# Designing a minibinder for a phage gp6-like head-tail connector protein

The target is a phage gp6-like head-tail connector protein from Bacillota.

Target sequence: MIPMPELRTKLRKLLDEQIPAGGSDADTRFLDADIDELLNEATNIYEAAATGWTLKAAMLQRELGQVESYSVGQERYDMRKLQDMVNYALKMAETYSRMAASSMGSVILRIQPPEVL

Starting binder: GLSLKEKKKELYKSLERTRKRLKKIFLDILLGNYKPEPPPNEKYQYEGEGLKIAVDKNHNVIVVVDVSKADPSISIDNIIDFQEKYYLPLIQ

Computed backbone of the complex, before any changes:
Amino acid sequence: MIPMPELRTKLRKLLDEQIPAGGSDADTRFLDADIDELLNEATNIYEAAATGWTLKAAMLQRELGQVESYSVGQERYDMRKLQDMVNYALKMAETYSRMAASSMGSVILRIQPPEVL
Amino acid sequence: GLSLKEKKKELYKSLERTRKRLKKIFLDILLGNYKPEPPPNEKYQYEGEGLKIAVDKNHNVIVVVDVSKADPSISIDNIIDFQEKYYLPLIQ
């Protein structure tokens, strides 16, 4: 899909990566260029969202691996929170993958003739 | 009534209004804001680039948009071009 402002805004909402008020794309997990890449590689908005949630899951899995490598003391609570976030991201990726598959089909446009006929 | 020159002027005004409306419709399609429908059983006069176009008895233009194939900018130009070629002879 060709990136457009309306598509970027919608994709950020679907990814829960909206730019905060007074902030920039640097305050999110996806720069505008990353959002545009997701849109460019997708045939519909839900496919882009599914890919984005898969990437979020991978980012969180990397963070979980780093916590396991450096952790001392009370690490168990933080690891459970990160694991829950990974599981949520994977569930969202699956949900949007199913929505992408069900968005196939046709739209019928019925255009009236001009009045001068 | 209207002269041929005046009819042509009104035709192109109507096509520009339709172009603006189509831009909004195709944006909604891209945003996922549409209800898929089965294509009507029509004899299509144009097929290509994810579009099928027919006309009915009342000169309505029926466009079937394949959401997975149609490029909005190409599709809008093709729909407007079809309408121009179809309606222009009819006002003469």

Every structure and binding effect described here is computed, not measured.

## 1. P36L+N60T

The binder's loop residue P36 grazes target M104 and S106, while its strand residue N60 skims target I111 to P113. What happens when both change?

The modelled interaction gets stronger, and both mutations are kept. L36 lies along target S103 to S106 and T60 meets target R110, although binder I62 and S68 lose contacts. Leucine's reach and threonine's preference for strands could each help.

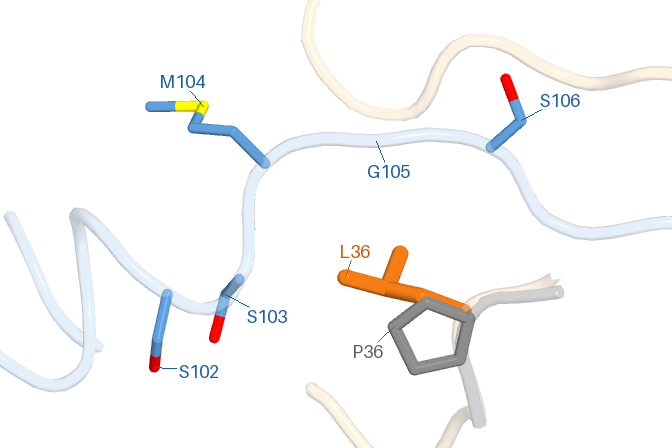
P36L beside target S102 to S106, with the old side chain gray, the new one orange and target residues blue. Dashes in these pictures mark polar contacts in a single prediction; the text counts only contacts that most of the models share.

## 2. L30Q

L30, in the binder's first helix, rests against target M1 and L7. Can a polar side chain do this job?

The predicted effect is positive, so Q30 is carried forward. It keeps both partners, and binder L27 now reaches target L7, while binder Y34 and L36 lose some contacts. Glutamine may suit a partly exposed site, but the contacts offer no clear explanation.

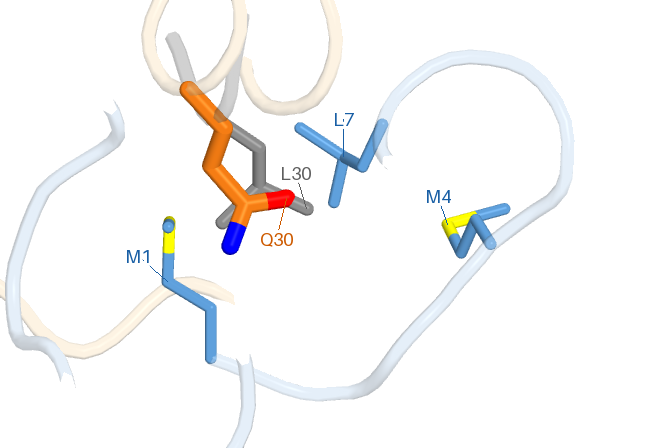
L30Q with target M1, M4 and L7.

## 3. E37S+S68E

In the binder's loops, E37 pairs with the backbone of target S106, touches I108 and forms a salt bridge with R110, while S68 only brushes target S103. What comes of relocating the negative charge?

Predicted binding hardly moves, and neither mutation is kept. S37 retains only the backbone bond, E68 meets target M104, and binder Y34 and L36 regain their contacts. Gains and losses may cancel.

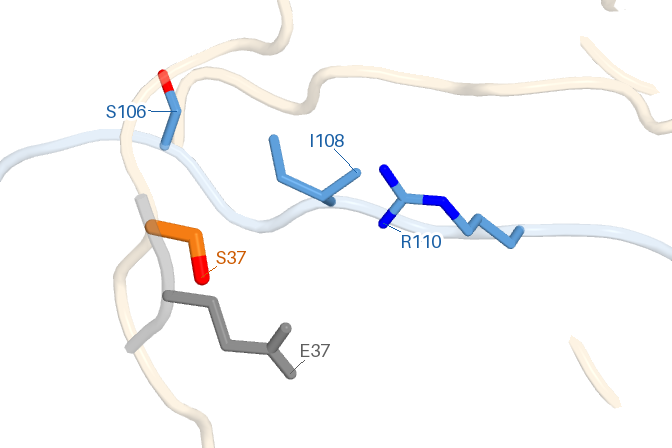
E37S with target S106, I108 and R110.

## 4. E37S

How does the same mutation fare alone, given the binder glutamate's salt bridge to target R110?

The variant is about level by the score and is set aside. The bridge and the contact with target I108 disappear, while the backbone bond to S106 survives. The bridge seems dispensable, as is common where water competes for charges.

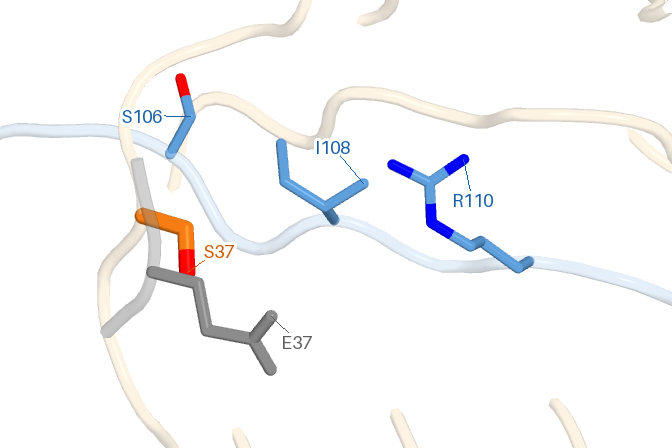
E37S near target S106, I108 and R110.

## 5. T18V+V63Y+V65Y

T18, in the binder's first helix, touches target I111. Its strand residues V63 and V65 pair with the backbone of target L109 and V107, and both side chains contact L109. What might a valine and two tyrosines do here?

The modelled interaction gets much weaker, and no reliable bound arrangement emerges. The rings may crowd the paired strands, though the three mutations cannot be separated.

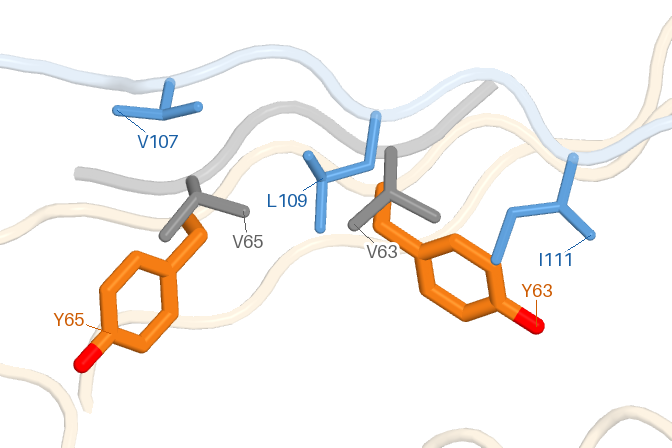
V63Y and V65Y with target V107, L109 and I111.

## 6. L31T

L31, in the binder's first helix, nestles against target E6, L7 and K10. How does a shorter, more polar residue compare?

It is predicted to diminish binding. T31 scarcely reaches target L7, and binder L27 and Q30 also lose contact with that target helix. Leucine's nonpolar reach probably holds this patch together.

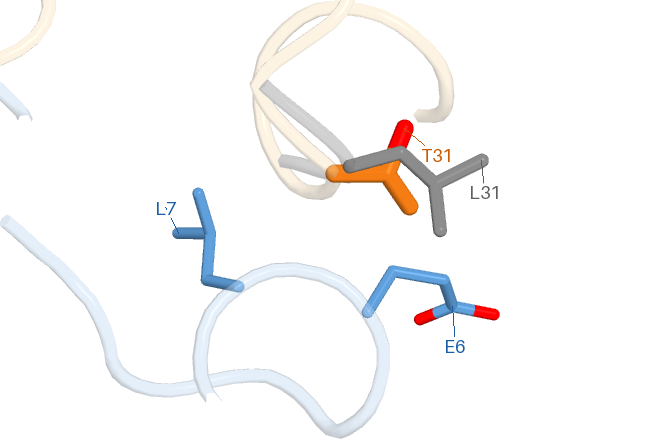
L31T with target E6 and L7, the old binder overlaid on the new pose.

## 7. L31F+I62A+S68N

Binder L31 contacts target E6, L7 and K10, whereas strand residue I62 only skims target I108 to R110, and S68 brushes S103. What follows from a ring, a trim and an amide?

This variant is inferior by the score. F31 misses target K10, A62 has little contact, and binder L27 and V64 lose their packing. N68's new hydrogen bonds to target T43 and N44 apparently cannot compensate.

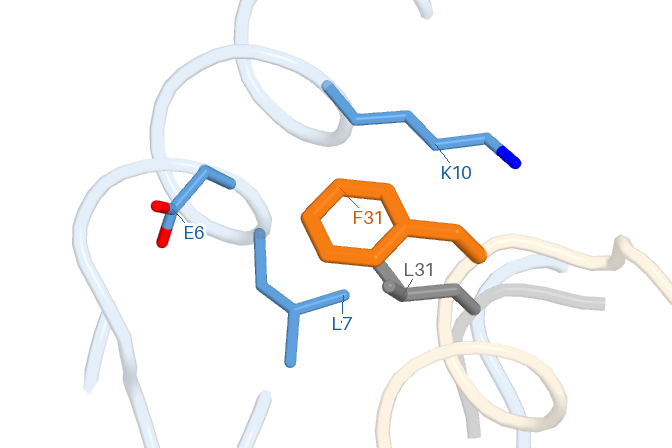
L31F with target E6, L7 and K10.

## 8. Q30V+P40S+V65Q

Binder Q30 touches target M1 and L7, loop residue P40 rests on target I108, and V65 on L109. Does it matter where the nonpolar side chains sit?

The predicted effect is strongly negative. V30 keeps both partners, but S40 has no stable contact, Q65 retains only its backbone bond, and binder V64 leaves target I108. Uncovering the target's hydrophobic strand is a plausible cause.

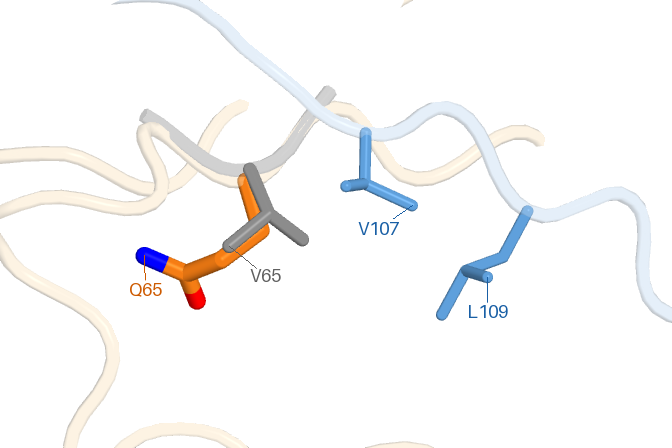
V65Q with target V107 and L109.

## 9. Y34W+S68E

The binder's loop residue Y34 leans on target V107, and S68 is just within reach of target S103. What do two larger side chains bring?

The modelled interaction weakens. W34 adds target L109 and E68 meets M104, but binder V67 loses M104. Extra contacts need not mean a better fit, and either mutation could be responsible.

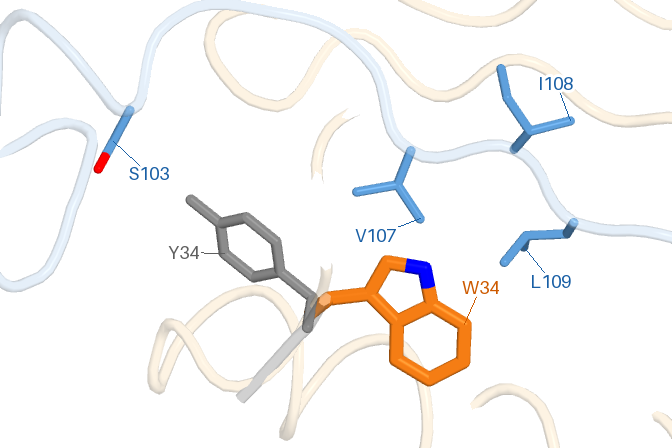
Y34W with target S103 and V107 to L109.

## 10. L27M+L36R+L90F

Binder L27, in the first helix, touches target E6 and L7. L36 lies on target G105 and S106, and L90, in the second helix, on target L117. How will replacing three leucines turn out?

The combination is predicted to diminish binding sharply. M27 adds target M4, R36 hydrogen-bonds to the backbone of S102 and M104, and F90 keeps L117. However, binder T18, L31 and H59 each lose a contact, suggesting a disturbance spread across the interface.

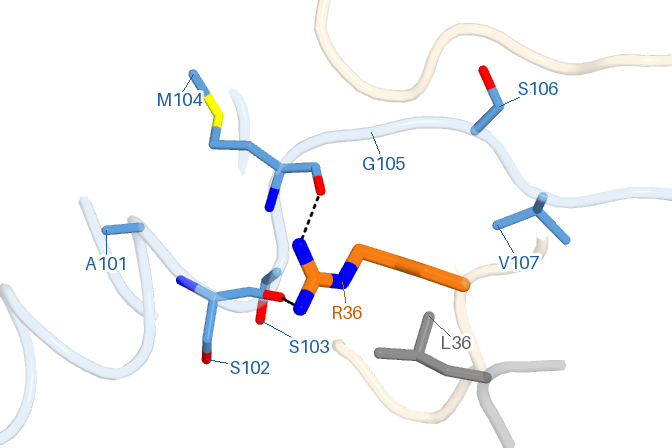
L36R with target A101 to V107.

## 11. S68E

Binder S68 has only a glancing contact with target S103. What does glutamate do here unaccompanied?

The result is far inferior by the score. E68 meets target M104 and binder Y34 bonds to the S103 backbone, while binder L27 loses target L7. These shifts hardly explain the drop. Since adding E37S made this mutation neutral in variant 3, the binder's charge balance may matter.

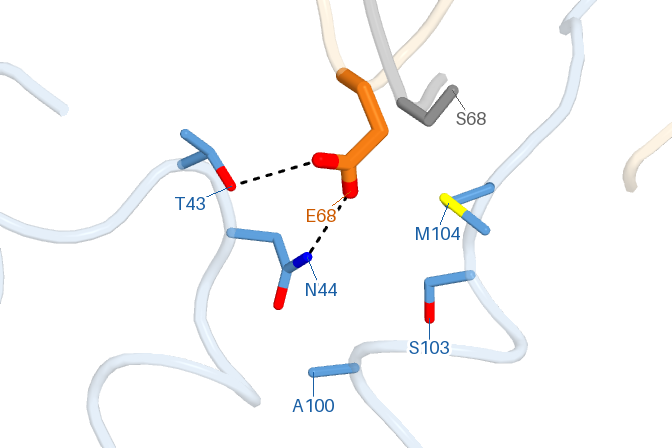
S68E with target T43, N44, S103 and M104.

## 12. L31Y+V64D+S68Y

Binder L31 sits against target E6, L7 and K10, strand residue V64 against target I108, and S68 near S103. What is the effect of two tyrosines and an aspartate?

The predicted effect is negative. D64 keeps target I108 and bonds to S106, and Y68 reaches T43. Y31 trades all three partners for target M4, and binder L27 and Q30 lose their hold on the target helix. The ring may fit poorly there.

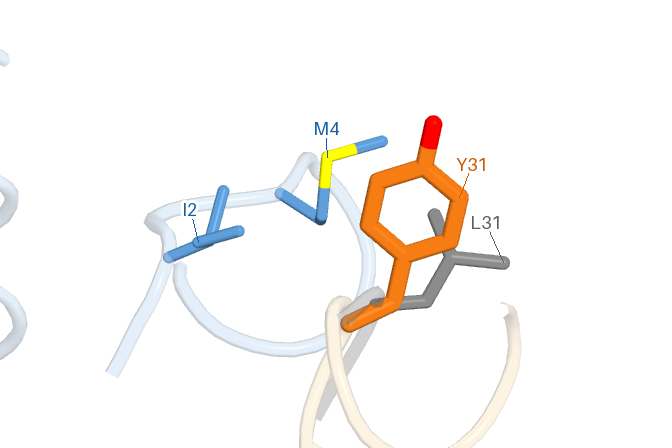
L31Y with target I2 and M4, the old binder superimposed on the new pose.

## 13. Y87R

Y87, in the binder's second helix, lies against P113, P114 and L117 of the target's tail. Can arginine take its place?

Binding is predicted to weaken. R87 keeps those partners and adds hydrogen bonds to the backbone of target I111 and Q112, but binder L11 and H59 lose contacts with the tail. A flat ring probably suits these prolines better than a flexible, charged chain.

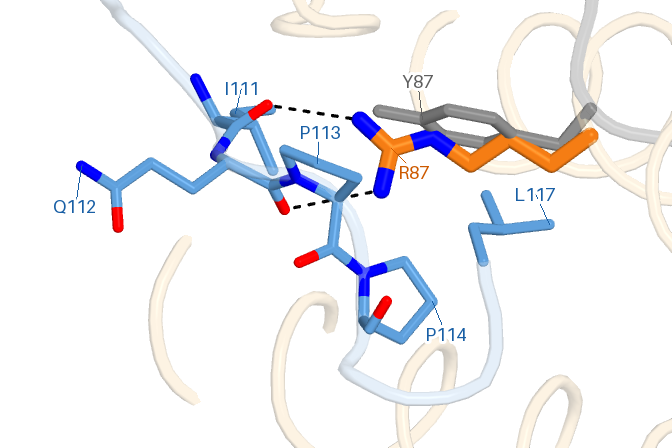
Y87R with target I111 to P114 and L117.

## 14. E37S+D66N+S68E

Binder E37 forms its salt bridge with target R110, strand residue D66 grazes target G105, and S68 brushes S103. What happens when D66N joins the pair from variant 3?

Together they are predicted to boost binding, and all three are kept. S37 holds its backbone bond, while E68 touches target M104 and now hydrogen-bonds to the G105 backbone. N66 still makes little contact, yet it alone distinguishes this variant from variant 3. Removing a nearby negative charge may let E68 settle.

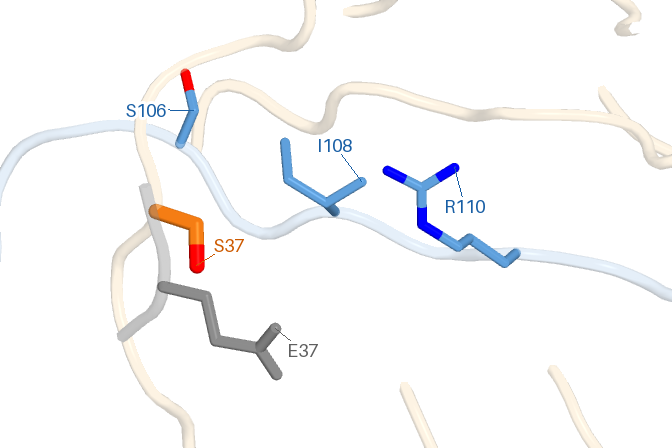
E37S alongside target S106, I108 and R110.

## 15. N33M+V64W+V67E

The binder's loop residue N33 skims target K10, and V64 rests on target I108. Binder V67, just past the strand, touches target M104 and V107 and pairs with the G105 backbone. How do larger residues fare?

The modelled interaction becomes far weaker than in the best design so far. M33 finds no lasting partner, W64 keeps target I108, and E67 retains only its backbone bond. A charge beside two hydrophobic target residues may be costly, though it is not tested alone.

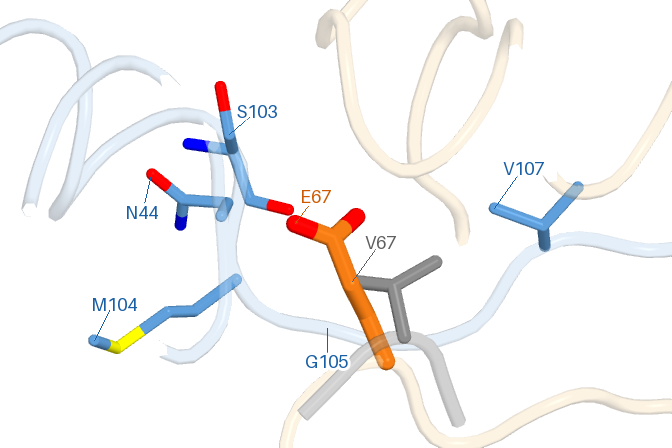
V67E with target N44, S103 to G105 and V107.

## 16. L27Y+L31M+I91E

Binder L27 touches target E6, and L31 touches E6, L7 and K10. I91, in the binder's second helix, grazes target V116 and L117. What results from changing both ends of the interface?

The variant is greatly inferior by the score. Y27 and M31 keep their partners and E91 meets target L117, but binder Q30, Y34 and V67 each lose a contact. Placing a charge against the nonpolar tail could contribute, but no single cause stands out.

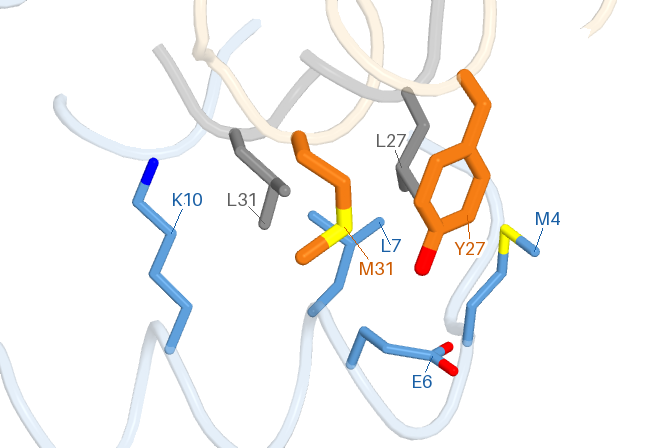
L31M and L27Y with target M4, E6, L7 and K10.

## 17. H59R

H59, on the binder's pairing strand, contacts target P113 and L117. Does arginine change anything?

The predicted effect is roughly neutral, so histidine stays. R59 keeps target P113, while both it and binder L90 lose L117. Those contacts may contribute little.

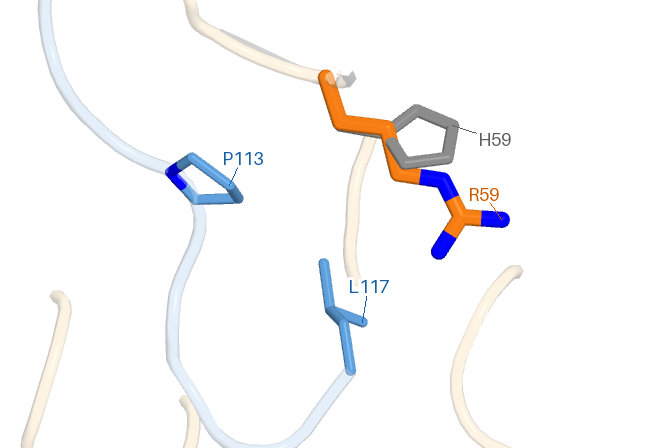
H59R with target P113 and L117.

## 18. H59V+V63Q+L90F

Binder H59 and L90 share target L117, with H59 also on P113. Binder V63 meets target L109 through both backbone and side chain. What do valine, glutamine and phenylalanine make of these sites?

The predicted effect is severely negative, with no dependable model of the complex. A polar residue facing target L109 is one suspect, but F90 also appeared in the much weaker variant 10.

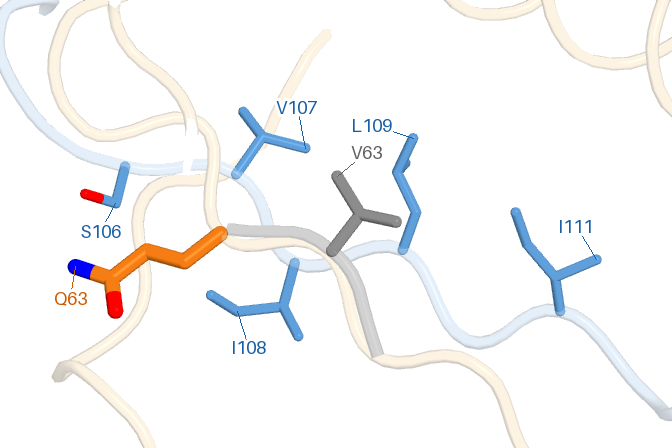
V63Q with target S106 to L109 and I111, the variant overlaid on the earlier design's pose.

## What does this target want from a binder?

The best design overall is variant 14, carrying L30Q+P36L+E37S+N60T+D66N+S68E. It is far superior to the start by the score, and its interface is modelled with confidence.

Final binder: GLSLKEKKKELYKSLERTRKRLKKIFLDIQLGNYKLSPPPNEKYQYEGEGLKIAVDKNHTVIVVVNVEKADPSISIDNIIDFQEKYYLPLIQ

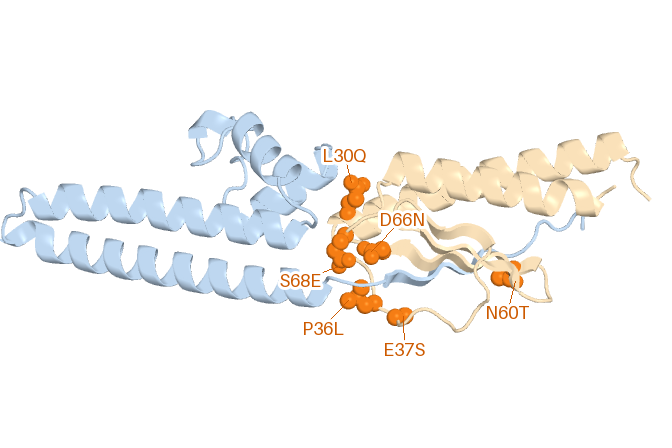
The final complex, with the target pale blue, the binder pale orange and side chains that differ from the start as orange spheres.

The predictions favor a binder strand whose V61, V63 and V65, followed by V67, pair with the backbone of target I111, L109, V107 and G105. Compact nonpolar side chains seem to suit this stretch, with binder P40 and V64 covering target I108. Every variant replacing a valine from 63 to 67 fares worse, though always alongside other mutations.

On either side, they favor leucine at binder position 31 against target E6, L7 and K10, glutamine at 30, and the ring of Y87 against the tail's prolines. Binder L36 and T60 help as a pair, while the salt bridge to target R110 appears optional.

The models argue against shortening binder L31, swapping Y87 for arginine, or introducing E68 alone, which helps only with S37 and N66. More tentatively, they discourage bulky or polar residues facing target L109, and trading hydrophobic packing for extra hydrogen bonds.